# Side-chain requirements of a minibinder for a phage XkdN-like protein

The target was the phage XkdN-like protein from Erysipelotrichales.

Target sequence: MEKDKKTTLEIFKAKASAALKRKKSFVTFTMSFPSFAQDEDGEPLKIKFRTLSDAEINDCVGYESDDPNGADKYAIYLSAVEPSLKDLGQEMKEAGEIVMPMEIMDMFERHEITEAAMLIMEKSGVISKNKVTIVDKGIENLKN

Starting binder sequence: SLEEIERAQNELERLRRALWKAVGDNMADPGSPALQQGVADAYSDVYAGLDDVYEAQEEYRRSQ

The two are predicted to dock like this:
């Protein structure tokens, strides 16, 4: 009797663990910022991003300030994984190019920061549009 | 004109601030249909503001 109850609990725990693991999985997606890197080859560099958890979105809310794009900058900064903008910002700080790693966000235009943060929030499940558009293509079309 | 682009950018800034406020309000009181609708409305407003920035940029480009 107690063994059967324990076995049932073990099955429930395994299924719950798998479901929680799937929920913790993040989605990656790529955006290009037309103003960021029109290199000599003429192609904008692509940055790979990940979705943010609810806790991370809440951290972004807490980052909103009087500075333009404050929460948006932080969302992008956290979300970028290839290249990691955190790592790049820290590297530039250590090289003496900037004072705080977050200053790396100044390389983007204001509206690009806004749109990218919108895409990150939508991909993370925090918001949705009234109108559906192809999300990944919004940023890519900026270069036109 | 560059002035029209700047006005569109400034309006977009106001709209994005409203969106983050709506998101924060909704996170503090999850399950409120009114707050959820507020986020959806603010999100739509920001995309309209983005379209206005792109339109102003295109008009400026054409005027050169």
């Amino acid at each position: 009797m107690e063994k059967d109850k324990k076995t049932t609990l073990e099955i429930f725990k395994a299924k719950a663990s798998a479901a929680l693991k799937r929920k913790k999985s993040f989605v990656t997606f790529t955006m290009s910022f037309p103003s960021f890197a029109q290199d000599e080859d003429g192609e904008p560099l692509k940055i790979k991003f990940r979705t943010l958890s609810d806790a991370e979105i809440n951290d972004c809310v807490g980052y909103e300030s009087d500075d333009p794009n404050g929460a948006d900058k932080y969302a992008i900064y956290l979300s970028a994984v290839e290249p990691s903008l955190k790592d790049l910002g820290q590297e530039m700080k250590e090289a003496g190019e900037i004072v705080m790693p977050m200053e790396i966000m100044d390389m983007f235009e204001r509206h690009e920061i806004t749109e990218a943060a919108m895409l990150i929030m939508e991909k993370s499940g925090v918001i949705s549009k009234n109108k559906v558009t192809i999300v990944d293509k919004g940023i890519e079309n900026l270069k036109n | 004109s560059l002035e029209e682009i700047e006005r569109a950018q400034n309006e977009l800034e106001r709209l994005r601030r409203a969106l983050w406020k709506a998101v924060g309000d909704n996170m503090a009181d999850p399950g409120s249909p009114a707050l959820q609708q507020g986020v959806a409305d603010a999100y739509s407003d920001v995309y309209a503001g983005l379209d206005d920035v792109y339109e102003a940029q295109e008009e400026y480009r054409r005027s050169q």

All structures and changes in binding described here were computed rather than measured.

## 1. M27T

The binder bearing M27T was predicted to underperform the parent sequence by a wide margin. M27, on the binder's first helix, had rested against target D54, I57 and N58. A short, branched threonine probably could not cover the surface reached by the flexible methionine, although the candidate could not be placed reliably enough to confirm this.

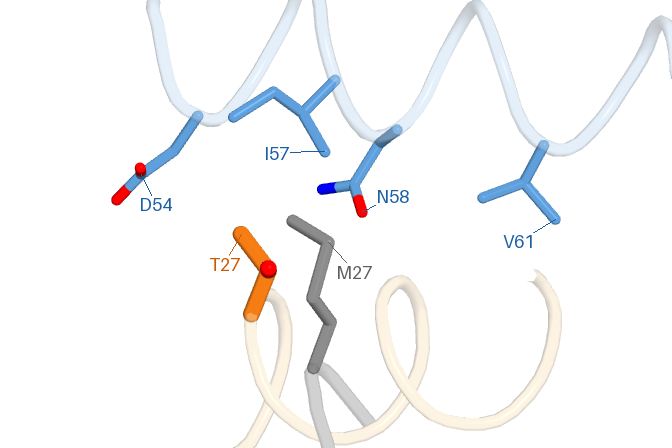
Binder edit M27T beside target D54, I57 and N58, with the old side chain in gray, the new one in orange and target residues in blue. Throughout, dashed lines are the polar contacts of just the one model drawn; only those that persist from model to model count as bonds in the text.

## 2. Q9F/V53A

With Q9F/V53A, the binder appeared in the model to bind about as tightly as the parent sequence. On the first helix, F9 kept glutamine's contact with target H111, but neither the hydrogen bond to it nor the contact with target R110. On the second helix, alanine lost the hold of V53 on H111. A new salt bridge from binder E13 to R110, replacing that from binder E6, may have helped compensate. Neither edit was retained.

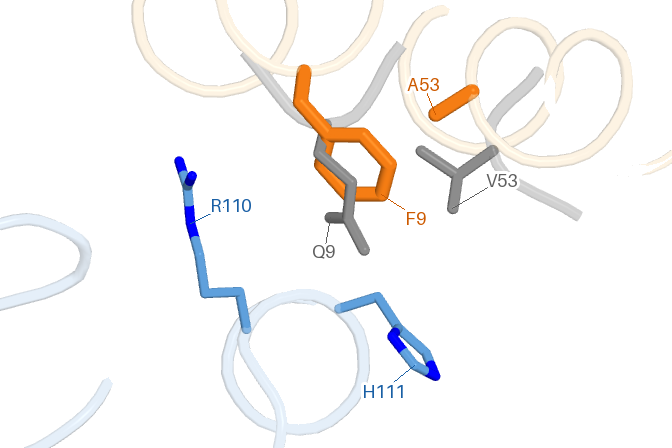
Binder edits Q9F/V53A with target R110 and H111.

## 3. N10H/Y54G

The predicted affinity conferred by N10H/Y54G trailed that of the parent sequence. Y54, on the binder's second helix, had lain against target H111 and E115 and hydrogen-bonded to the latter; glycine preserved none of this. Binder N10 had only grazed target R110, and histidine made no lasting contact. Loss of the tyrosine seemed the likelier cause, especially as glycine also destabilizes helices, but the edits were not separated.

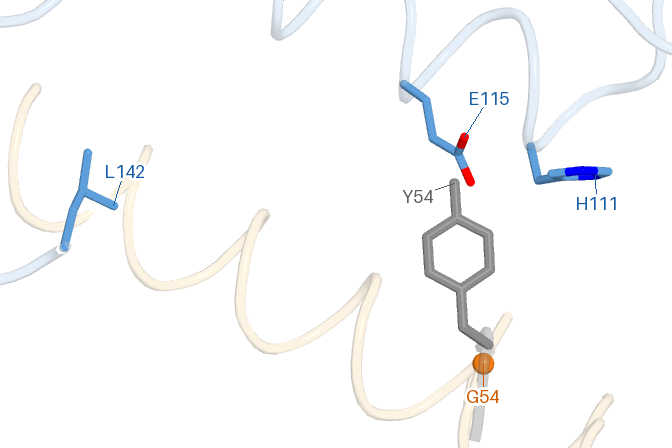
Binder edit Y54G near target H111 and E115.

## 4. R16K/V23F

The R16K/V23F candidate, built from the parent sequence, was predicted to be much the weaker binder. On the first helix, R16 had formed salt bridges with target E64 and D72. Lysine kept the bridge to D72 and added hydrogen bonds to target N69 and T114. Farther along, F23 reached target M121 as well as V126, which valine had already touched. Added contacts thus did not ensure a better fit, and the bulky ring may have been poorly accommodated.

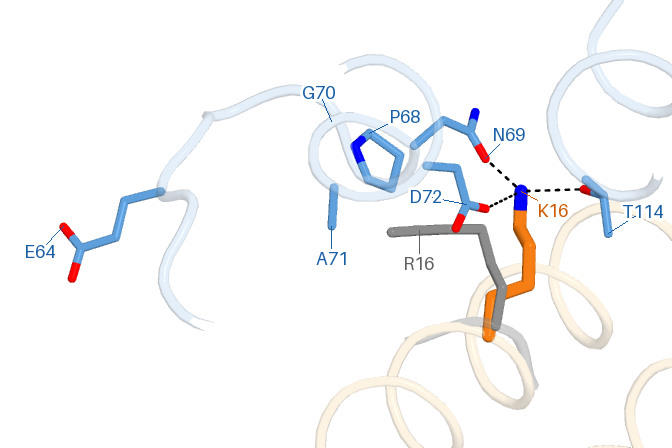
Binder edit R16K among target E64, N69, D72 and T114.

## 5. E13D/V23N

E13D/V23N was evaluated for its effect on binding, and the prediction was strongly unfavorable. Binder E13 had only brushed target P68 and N69, whereas aspartate formed a salt bridge with target R110. Binder N23, however, scarcely reached target V126, against which valine had packed. Placing a polar amide beside this hydrophobic loop residue plausibly cost more than the new bridge returned.

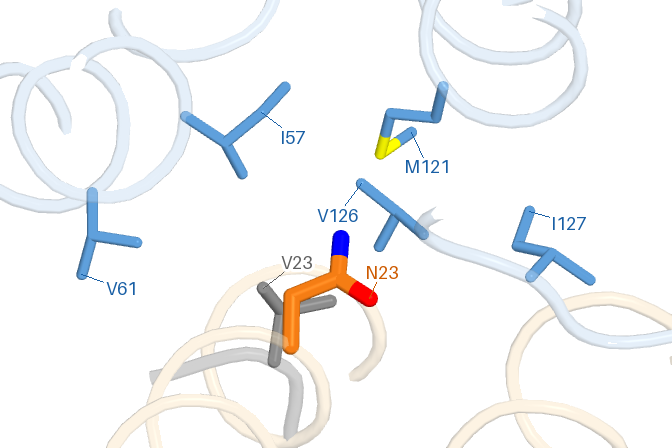
Binder edit V23N with target M121, V126 and I127.

## 6. V39A

The binder bearing V39A underperformed the parent sequence in the calculations. V39, on the binder's second helix, had packed against I127 in a target loop, and alanine barely spanned the gap. The links from binder E6 and Q9 to target R110 and H111 also lapsed. Despite some gains elsewhere, the result suggested that valine's extra methyl groups supplied useful hydrophobic cover for I127.

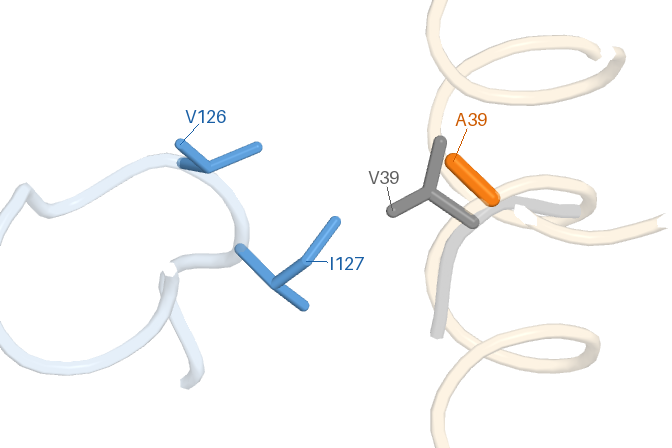
Binder edit V39A beside target V126 and I127.

## 7. R16W/G24M

With R16W/G24M, the binder was expected to bind far less tightly than the parent sequence. Tryptophan removed the charge that had paired binder R16 with target E64 and D72, while methionine added bulk where binder G24 had skimmed target V61. Either large residue could have kept the first helix from seating, but the model gave no dependable arrangement from which to judge.

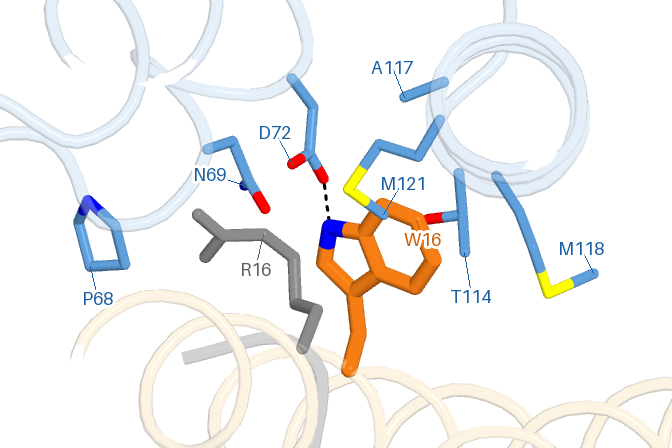
Binder edit R16W with target N69, D72, T114 and M118.

## 8. R16H

The computed affinity conferred by R16H roughly equaled that of the parent sequence. Histidine gave up arginine's salt bridges but hydrogen-bonded to target D72 and settled against target T114, A117 and M118. Binder E13 also engaged target N69 and R110. Salt bridges from position 16 therefore seemed dispensable when other interactions took their place. The parent sequence was kept.

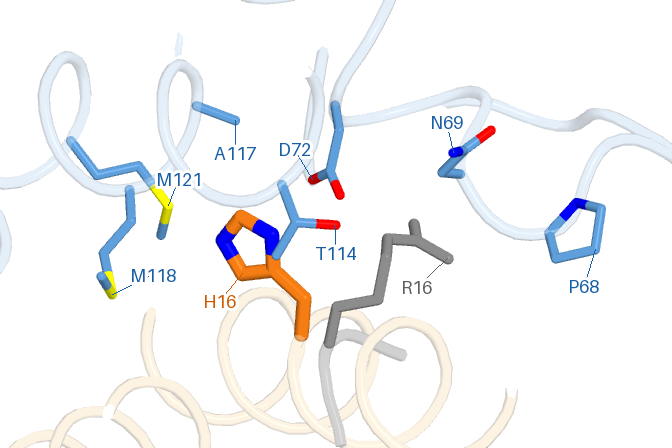
Binder edit R16H among target D72, T114, A117 and M118.

## 9. V23L

The V23L candidate was modelled as a much weaker binder than the parent sequence. Leucine touched target V126 just as valine had, so the local contacts did not explain the size of the loss, although binder E6 and Q9 lost polar links farther away. Together with the phenylalanine and asparagine candidates, this isolated edit suggested that position 23 needed a compact hydrophobic shape.

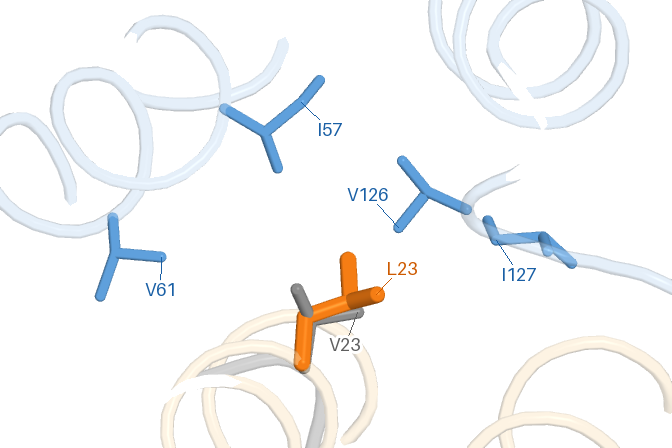
Binder edit V23L near target I57, V61, V126 and I127.

## 10. L15R/A18L

The predicted effect of L15R/A18L on binding was favorable. Neither first-helix position made sustained contact with the target before or after, and the hydrogen bond from binder Q9 to target H111 was lost, so the contacts offered no explanation. An indirect effect on the binder's fold or surface charge was possible. Both edits were carried into the new parent sequence.

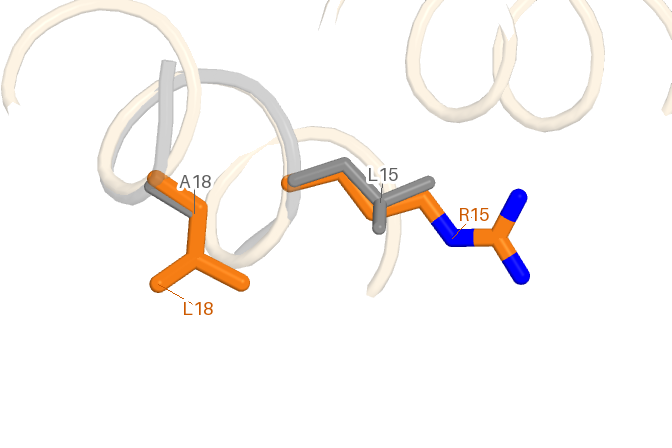
Binder edits L15R/A18L, with no target residue close enough to be drawn.

## 11. Y43A

The binder bearing Y43A was predicted to outperform the parent sequence. On the second helix, Y43 had contacted target M118, E122 and I127, with a hydrogen bond to E122. Alanine kept only the I127 contact, while binder Q9 regained its hydrogen bond to target H111. The ring may have been too large for the space, so that removing it let the helices seat more comfortably. Y43A joined the parent sequence.

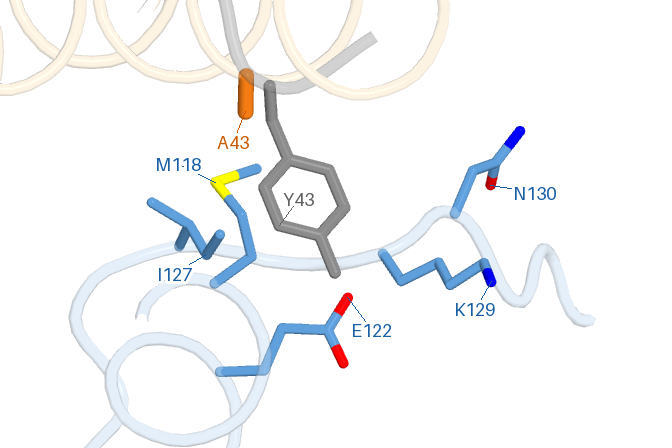
Binder edit Y43A with target M118, E122 and I127.

## 12. R17T/V53L

With R17T/V53L, the modelled binder appeared to hold the target less tightly than the parent sequence did. On the first helix, the short, neutral threonine could not maintain arginine's salt bridge to target E64. Binder L53 still met target H111, but binder E6 and Q9 lost interactions with target R110 and H111. Either the missing charge or a disturbance from the larger leucine could have been responsible.

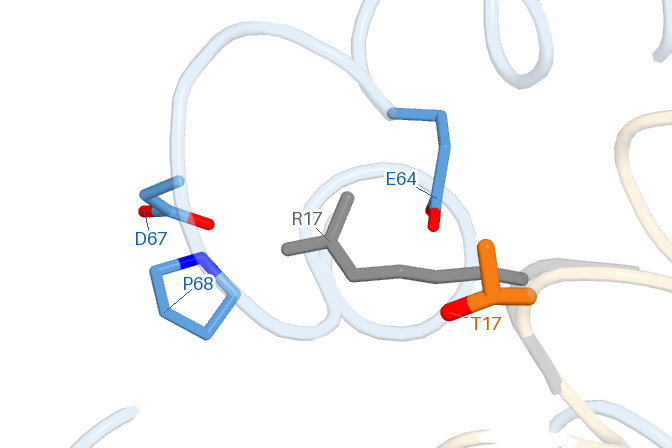
Binder edit R17T beside target E64, D67 and P68.

## 13. G24W/A43S

The affinity computed for G24W/A43S fell short of that of the parent sequence. Binder W24 lay against target N58 and V61, where glycine had offered almost nothing, while S43 loosened the contact that alanine had made with target I127. Binder L19 also parted from target M121. The tryptophan may have displaced neighboring packing, or serine's hydroxyl may have suited its nonpolar surroundings poorly.

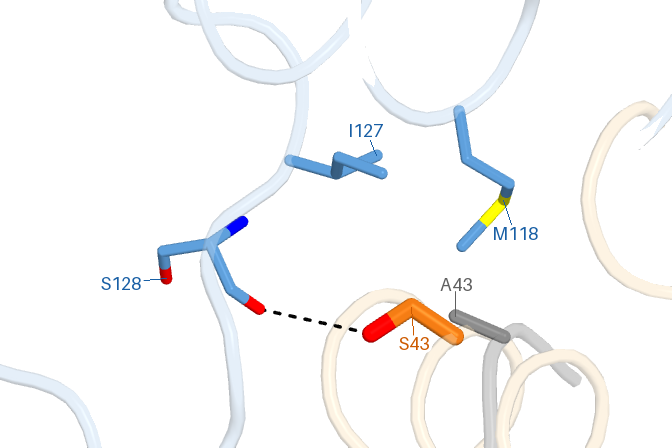
Binder edit A43S near target M118 and I127.

## 14. V39A/L50A

Built from the parent sequence, the V39A/L50A candidate was by far the weaker binder in the prediction. The second helix lost both the contact of V39 with target I127 and that of L50 with target H111, T114 and E115. V39A alone had been detrimental in an earlier background, and the larger decline here suggested that leucine's hydrophobic bulk also mattered.

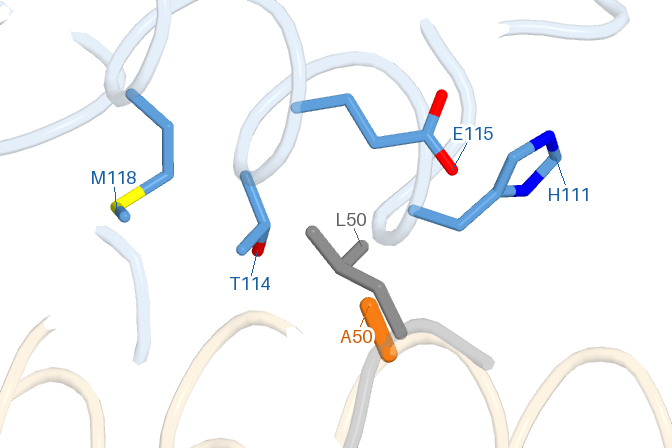
Binder edit L50A facing target H111, T114 and E115.

## 15. A43I/L50H

A43I/L50H was assessed against the parent sequence, and its predicted effect on binding was unfavorable. Binder I43 added target M118 to alanine's contact with I127. Binder H50 kept target E115 but lost leucine's contacts with H111 and T114. A polar ring was plausibly a poor substitute for leucine, although renewed bulk at position 43 could also have contributed.

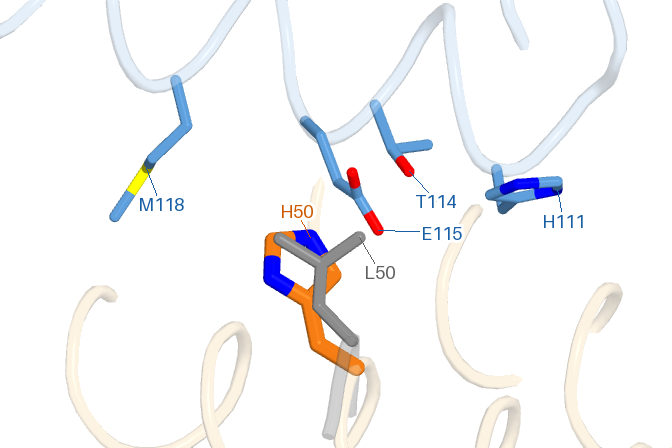
Binder edit L50H with target H111, T114 and E115.

## 16. L12Y/E13Y

The binder bearing L12Y/E13Y fell far below the parent sequence in predicted performance. Binder Y12 hydrogen-bonded to target T114 but lost leucine's contact with H111. Binder Y13 lay against target N69, R110 and T114, giving up glutamate's hydrogen bond to the N69 backbone. The binder shifted as a whole, and its E6 and Q9 released R110, suggesting that the adjacent rings did not fit the original orientation of the first helix.

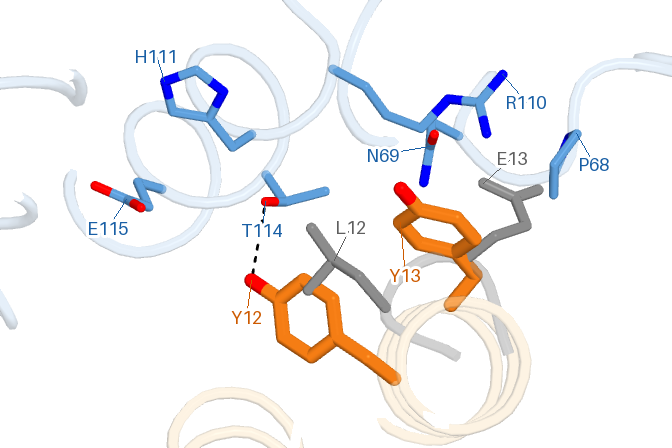
Binder edits L12Y/E13Y among target N69, R110, H111 and T114.

## 17. N10D/R16S

With N10D/R16S, the binder was predicted to bind more tightly than the parent sequence. Binder D10 turned a glancing contact with target R110 into a salt bridge. Binder S16 replaced arginine's salt bridges with a hydrogen bond to target D72, and binder R17 also lost its bridge to target E64. Meanwhile, binder Q9 gained a hydrogen bond to the backbone of target H111. Better charge pairing, reduced bulk or both may have helped, and the two edits entered the parent sequence together.

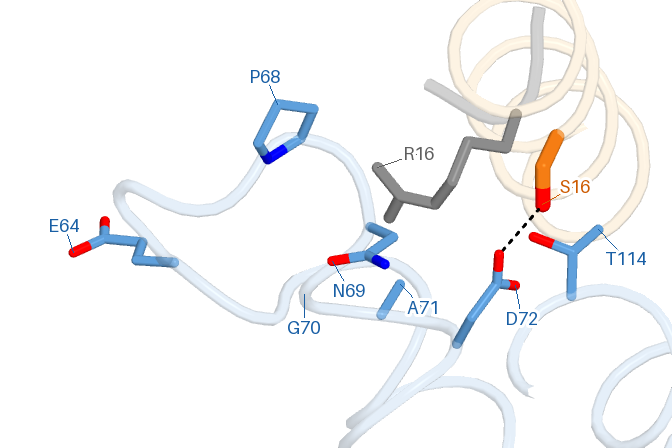
Binder edit R16S near target E64, N69 and D72.

## 18. R17Y/Q57R

The predicted affinity conferred by R17Y/Q57R approximately matched that of the parent sequence. Binder R17 had rested on target P68 and hydrogen-bonded to its backbone, whereas tyrosine hardly reached it. On the second helix, R57 made firmer contact with target H111 than glutamine had, but binder Q9 lost its grip on that residue. Gains and losses may have cancelled, and neither edit was kept.

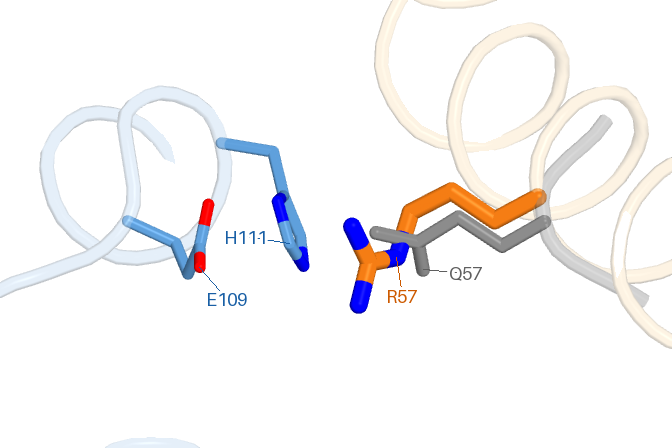
Binder edit Q57R beside target E109 and H111.

## The final design and the target's preferences

The best design was candidate 17, which carried N10D/L15R/R16S/A18L/Y43A relative to the start. It ranked far above the starting binder, and its interface was predicted with confidence.

Final binder sequence: SLEEIERAQDELERRSRLLWKAVGDNMADPGSPALQQGVADAASDVYAGLDDVYEAQEEYRRSQ

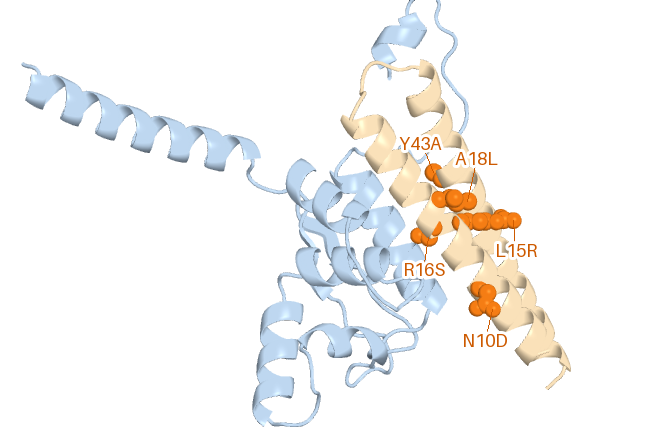
The whole final complex, with the target in pale blue, the binder in pale orange and side chains that differ from the start as orange spheres.

The predictions favored a closely fitted hydrophobic face. Binder W20, which was never varied, lay among target I57, C60, V61, A71, A75 and M121 and hydrogen-bonded to D72, with binder L19 against target M118 and M121. Nearby, the preferred residues were a compact valine at position 23 for target V126 and a long methionine at 27 for target D54 and I57. On the second helix, the model favored valine at 39 against target I127, a small alanine at 43, and leucine at 50 and tyrosine at 54 along the target helix bearing H111 and E115.

The favored polar arrangement placed acidic residues at binder positions 10 and 13 opposite target R110, and a small hydrogen-bond donor at 16 opposite target D72. Binder Q9 and V53 met target H111 but tolerated joint replacement. The predictions argued most directly against enlarging position 23 or shortening 27 or 39. Less certainly, because the edits came in pairs, they also disfavored polar residues at 23 or 50, stripped side chains at 50 or 54, bulk at 24, and adjacent aromatic rings at 12 and 13.